# Design review: a minibinder against a Flavobacteriales DUF4136 protein

## The starting design and its site

The starting design was an 88-residue, three-helix minibinder set against a DUF4136 domain-containing protein from a Flavobacteriales bacterium. All structures and binding effects here are model predictions, and experiments might show otherwise.

Target sequence: MNTQRAIWIIALAALGWSACESDDVLIDPGFDYFPVERGRYVDYEVDSIYHDVPSGIQDTFHFYVRELIDTTYFDAESRPTNRIERYYKEELADDWTIRDVWVANRTNSTGEKVEENVRFVKMVFPVEPDVMWDGNAQNTMDTWDYSYDDLFNPKTIGDTTYASTVTIIQRDVENLIQSEQAREIYAQGVGMVYKELDTLKFTLENGISELETGVELQMTAIATGVLE

Starting binder sequence: MSEEELLEEIEELLEEVAEKILELRRKRLGMKPRRFERPRVEFSEGGVEEALEEFFRALGIPSEGFTLEDYIEALRELAREYEEELAK

Predicted starting complex, target first:
Amino acid sequence: MNTQRAIWIIALAALGWSACESDDVLIDPGFDYFPVERGRYVDYEVDSIYHDVPSGIQDTFHFYVRELIDTTYFDAESRPTNRIERYYKEELADDWTIRDVWVANRTNSTGEKVEENVRFVKMVFPVEPDVMWDGNAQNTMDTWDYSYDDLFNPKTIGDTTYASTVTIIQRDVENLIQSEQAREIYAQGVGMVYKELDTLKFTLENGISELETGVELQMTAIATGVLE
Amino acid sequence: MSEEELLEEIEELLEEVAEKILELRRKRLGMKPRRFERPRVEFSEGGVEEALEEFFRALGIPSEGFTLEDYIEALRELAREYEEELAK
Repeated sequence: MNTQRAIWIIALAALGWSACESDDVLIDPGFDYFPVERGRYVDYEVDSIYHDVPSGIQDTFHFYVRELIDTTYFDAESRPTNRIERYYKEELADDWTIRDVWVANRTNSTGEKVEENVRFVKMVFPVEPDVMWDGNAQNTMDTWDYSYDDLFNPKTIGDTTYASTVTIIQRDVENLIQSEQAREIYAQGVGMVYKELDTLKFTLENGISELETGVELQMTAIATGVLE
Repeated sequence: MSEEELLEEIEELLEEVAEKILELRRKRLGMKPRRFERPRVEFSEGGVEEALEEFFRALGIPSEGFTLEDYIEALRELAREYEEELAK
């Protein structure tokens, strides 16, 4: 029947009901964790593993991506939209080659990104503890409850220590037949500096949960800046 | 024990066994131990006995004709066996 879990609902209810006592106080919403200014870029080192154990496949991938906000335009709904050029290279010493175009929209309430024609609600504003939202609210994928974790703390990502970061937990599911782990870390004035997305399926046979198929993906910022 | 008490015990033991299987999987994959979270294994909609039979089938253990007390004893033995495996 209905699979609604009382424990799950109770935990959610405990998180988000408090009225903000400081409704009259100006609160920094955290917009600069999701910057959209033209010229801003982040370069990533990307590592990925694809598994298909029944087929004997374990493919590894290592490459680099630049995401550059190159212009602003109005989309079909007349929303200010920030165009993201995505560049690719296989080796650090190679030249960048443009690979695709994504978009981002930041409003007073959300930071959204369209990745391969799927709109994700990456952040909600104001950034504060105990907030939960559906990252897939603007697309057709199953609900994934995003939440903030480890707010406003420094983190070292790659060779850089970022003075203030926020972590977004996007998925944390583990059971006998699956492990889905997804998180992104955003640094103030920079944007995303770390991404982890693991989607693994397992079979349970003779009391052993064994990997069947899936993808592991990490993206780590290695350079950031603003182009003229 | 009442039927309700037996079913509560079974639910607790299922969660314990599932967590031990997950812990063993994490160890085999070289992953760090994680804080316990509720297992996401859900019973089928066919009822408790059907869900238990399905779970035991996935463990490779025939359970034809098991009473609730038989399930409890089997689950306790499984928890001990997985604990021994984890200690290796």

Below, residues numbered up to 88 are the binder's, and those from 172 onward are the target's.

Helix 1 surrounded the target loop residue L176 with A18, I21 and L22, joined by F55 from helix 2. R25 and R26 formed salt bridges with target E174, R28 hydrogen-bonded to the backbone of S209, and L29 lay against F202. From the loop after helix 1, R34 paired with D172 and E174. Around a second target loop, A58 met L204 and N206, while Y82 of helix 3 met G207.

## Helix 1 and the following loop

The first step, L22I in helix 1, improved predicted binding. Isoleucine touched the same target residues as leucine, E174, N175 and L176, so the contacts alone did not explain the gain. Its branch nearer the backbone may have fitted this surface more closely. This design became the parent, the best so far and the base for further replacements.

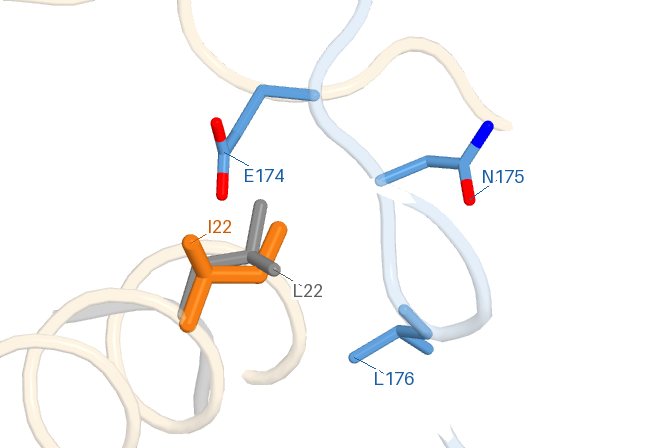
L22I beside target E174, N175 and L176, with the old side chain gray, the new one orange and target residues blue. Throughout, dashed lines are the polar contacts of just the one model drawn; the description keeps to bonds found in a majority of the models.

With E37K in the loop, predicted binding was essentially unchanged. E37 had lain near the like-charged target D172 in the starting design, but it had no stable partner in the parent. Lysine only grazed E174, apparently too little for the reversed charge to matter, and was not kept.

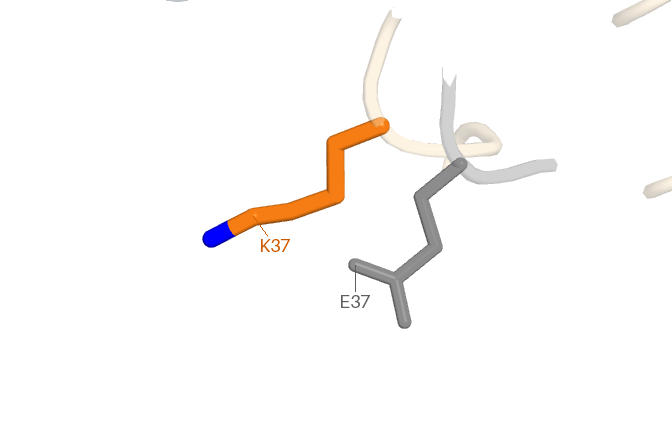
E37K, with no target residue near enough to draw.

Combining M31R and F36V in the loop with K88R at the C-terminus also left predicted affinity about level. Where M31 had brushed target L200, arginine formed salt bridges with D198 and E216. Positions 36 and 88 had no lasting contact before or after. Charge pairs on an exposed surface must repay the cost of displacing water, which may be why these brought no net gain. The parent stayed.

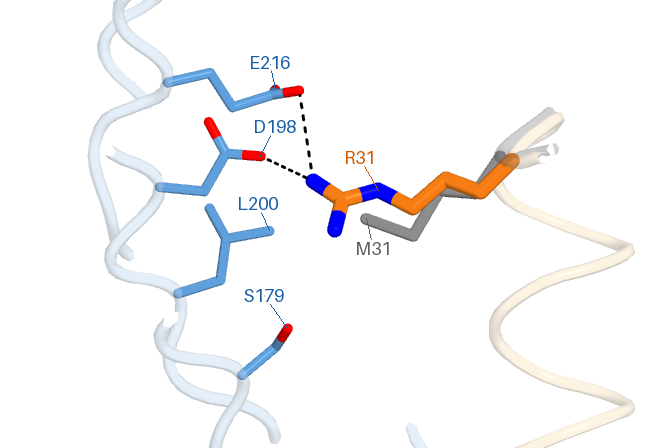
M31R among target S179, D198, L200 and E216.

## The helices and the two target loops

Predicted affinity fell when R34K in the loop was paired with A58I in helix 2. Lysine kept the salt bridge to target D172 and hydrogen-bonded to Q181, but lost E174. Isoleucine still rested on L204, yet the backbone hydrogen bond to G207 disappeared, as did the contact between F55 and L176. Either lysine's shorter reach or the extra bulk at 58 could have been responsible.

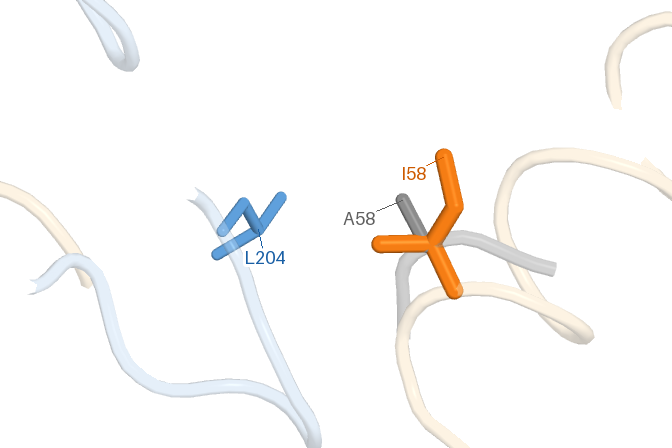
A58I next to target L204.

K20L in helix 1 made no appreciable difference to predicted binding and was set aside. Neither side chain engaged the target, so the added hydrophobic surface presumably had nothing to bury against.

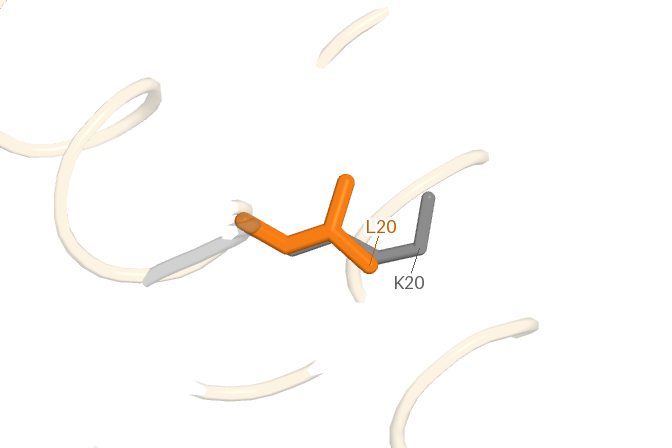
K20L, with no target residue within drawing range.

The helix 3 replacement Y82H sharply reduced predicted binding. Tyrosine had lain against target G207 and hydrogen-bonded to its backbone; with histidine, the binder could not be placed reliably. Glycine leaves the backbone accessible to a flat ring, and the shorter histidine probably could not match the reach of tyrosine's hydroxyl.

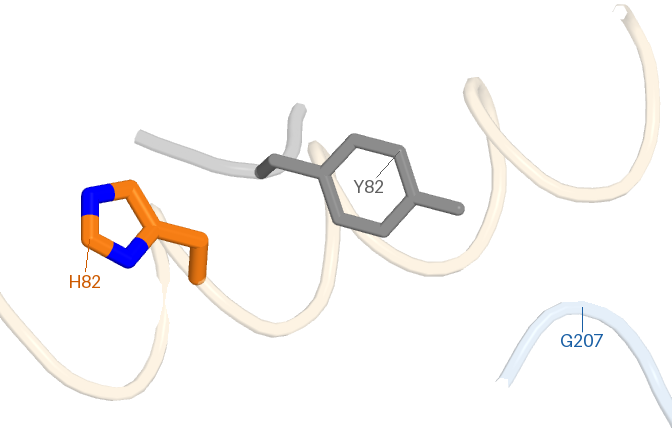
Y82H beside target G207.

The next step combined A18T and I21A in helix 1 with L59K in helix 2, and predicted affinity fell steeply. In the parent, A18 and I21 had covered target L176, I21 had also reached L204, and the backbone of L59 had bonded to G207. The variant gave no dependable binding arrangement. Removing hydrophobic bulk while adding polarity and charge likely disrupted this patch, though no single replacement could be blamed.

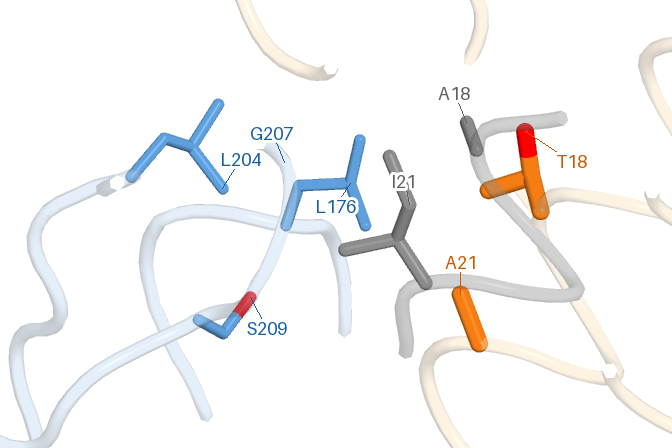
I21A and A18T with target L176, L204, G207 and S209.

R25G, alone in helix 1, caused a large drop in predicted affinity. Arginine had paired with target E174, hydrogen-bonded to S209 and the backbones of N175 and L176, and leaned on F202 and S209. With glycine, the binder's position became uncertain. The likely cause was the loss of a side chain that tied both halves of the site together, perhaps compounded by glycine's tendency to loosen helices.

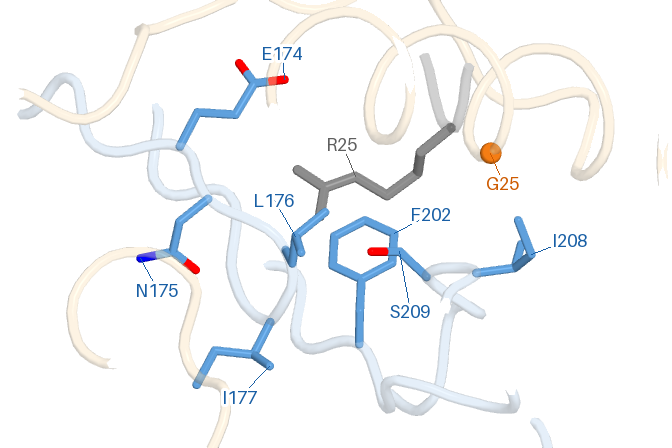
R25G amid target residues including E174, N175, L176, F202 and S209.

Predicted binding was reduced by M31G in the loop together with A58S in helix 2. Glycine gave up a marginal contact with target L200. Serine stayed on L204 but lost the backbone bond to G207, as isoleucine had. R34 also lost its salt bridge to E174, and new contacts of L29 with L211 and L59 with G207 evidently did not compensate. Alanine may fit position 58 best, although neither alternative was tested alone.

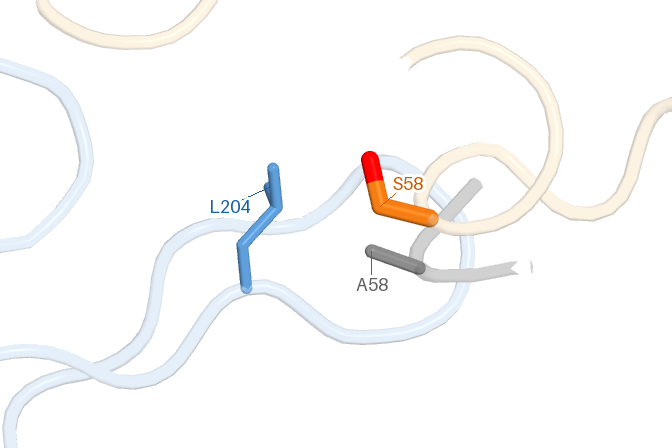
A58S next to target L204.

## The binder loop along the target strands

Predicted affinity rose with the loop replacements M31R, F36V and R38H. R31 again exchanged a faint contact with target L200 for salt bridges to D198 and E216. Two previously unengaged positions now reached the target: V36 settled on E174, and H38 skimmed E174 and N175. Further along, P39 gained a backbone hydrogen bond with L176 and V41 met I177, while the R34–E174 salt bridge and F55–L176 contact were lost.

M31R and F36V had been neutral alongside K88R, so the comparison pointed to R38H, possibly acting with them to lay the loop along the target. All three replacements entered the new parent.

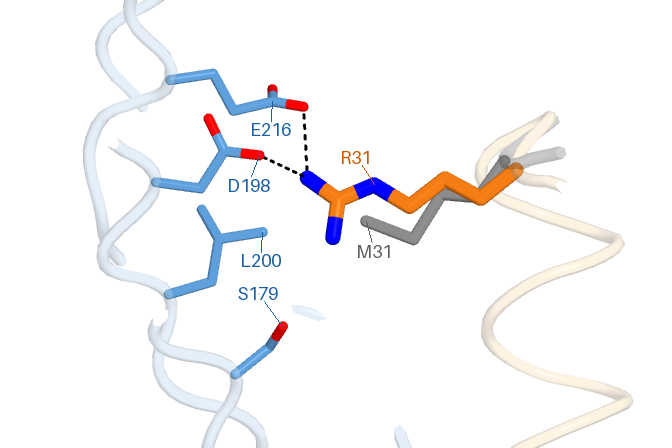
M31R with target S179, D198, L200 and E216.

Adding R35K and V41R, both in the loop, improved predicted binding, and both were carried forward. Position 35 remained out of contact. R41 traded valine's packing against target N175 and I177 for a backbone hydrogen bond to N175. Its neighbours also engaged, E42 with I177 and F43 with L176, while R34 moved onto E174 and lost a hydrogen bond to Q181. The benefit may have come from the seating of the whole segment more than from the new charge.

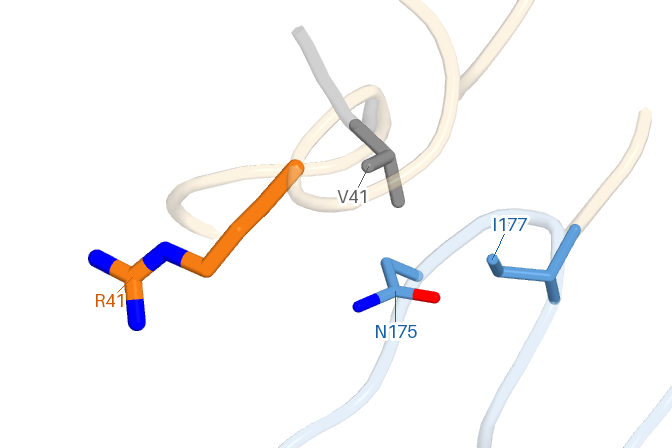
V41R beside target N175 and I177.

E37K with T67S, the latter in the loop before helix 3, lowered predicted affinity. Neither position held a target contact before or after, so there was no direct explanation. Elsewhere, I21 left target L204, R31 lost a hydrogen bond to S179, and R34 left E174, suggesting an indirect shift. E37K had been neutral in an earlier parent, but that did not prove T67S responsible here.

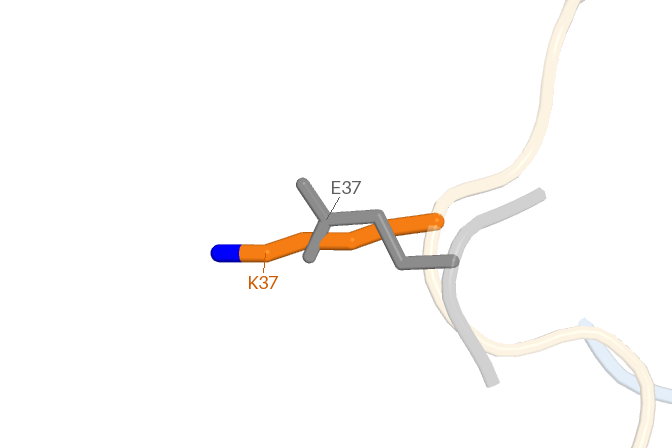
E37K, with no target residue close enough to show.

## Around target L176 and E174

Predicted binding was greatly reduced by A18S in helix 1 plus D70E in helix 3. Serine still touched target L176, and position 70 stayed clear of the target. Hydrogen bonds from R28 to S209 and R41 to N175 disappeared, along with R34's packing on E174, although R34 gained Q181 and L59 met G207. A hydroxyl is plausibly a poor neighbour for leucine, but an indirect effect of D70E could not be excluded.

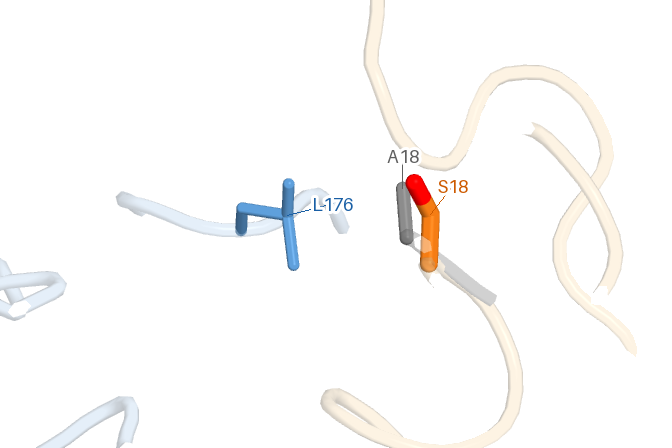
A18S against target L176.

When A18S was combined with the loop reversion R41V, predicted affinity fell. Serine remained on target L176, while valine swapped the backbone bond to N175 for packing on I177. The E42–I177, R31–S179 and R34–E174 contacts went, and R34–Q181 and F55–L176 returned. Both a more polar position 18 and a reseated loop could have contributed.

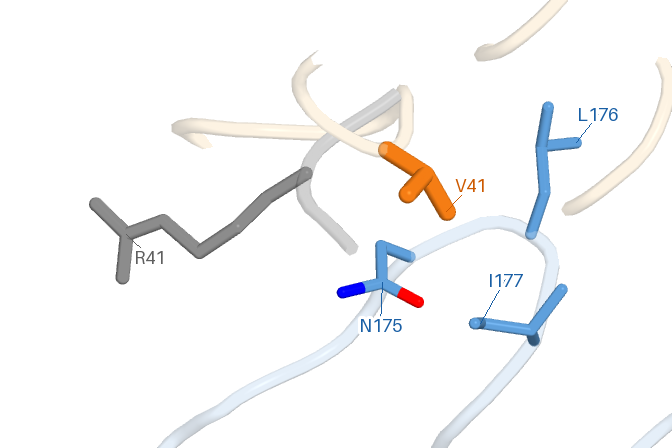
R41V with target N175, L176 and I177.

Pairing A18S with R34K reduced predicted binding as well. Serine again touched target L176, and lysine held D172 but no longer lay on E174. The R31–S179, R41–N175 and A58–G207 hydrogen bonds were lost, while F55 gained packing on L176 and Y82 on G207. Every design containing A18S fell below its parent, which suggested a preference for alanine without isolating it.

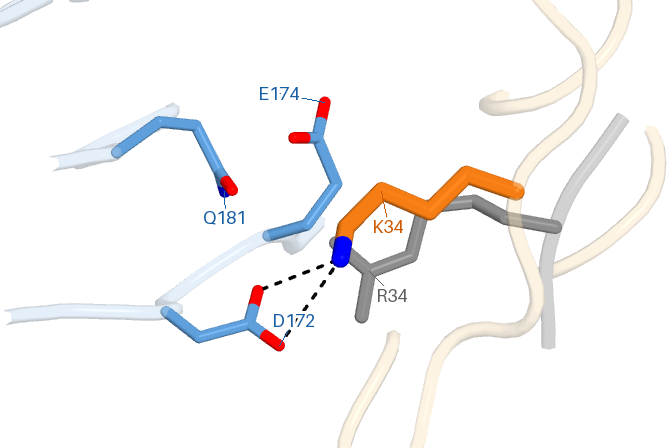
R34K near target D172, E174 and Q181.

## The interface as a whole

The best design carried L22I, M31R, R35K, F36V, R38H and V41R. Its predicted binding was far better than the starting design's, and its interface was modelled with confidence.

Final binder sequence: MSEEELLEEIEELLEEVAEKIIELRRKRLGRKPRKVEHPRREFSEGGVEEALEEFFRALGIPSEGFTLEDYIEALRELAREYEEELAK

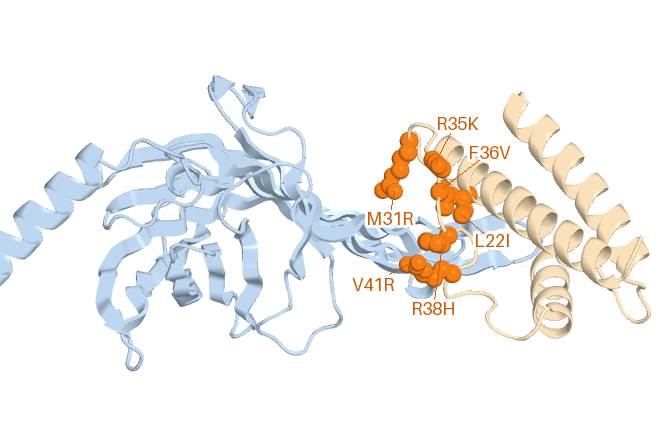
The final complex, with the target pale blue, the binder pale orange and side chains that differ from the start as orange spheres.

The predictions favored a nonpolar enclosure for target L176, built from A18, I21, I22 and F43, with I21, F43 and a small A58 also covering L204. Single replacements gave the clearest support to isoleucine at 22, to arginine at 25 spanning E174 and S209, and to tyrosine at 82 reaching the G207 backbone.

They also favored a binder loop lying along target E174 to I177, through V36, P39, R41, E42 and F43. Arginines at 26, 31 and 34 matched the target's acidic E174, D198, E216 and D172, though extra salt bridges did not by themselves ensure a predicted gain.

The predictions argued most directly against glycine at 25 and histidine at 82. On the weaker evidence of combined replacements, they also discouraged polar residues at 18, a smaller side chain at 21, lysine at 34 or 59, and enlarging alanine 58. Single replacements at 20 and 37, which had no firm target partner, offered no predicted benefit.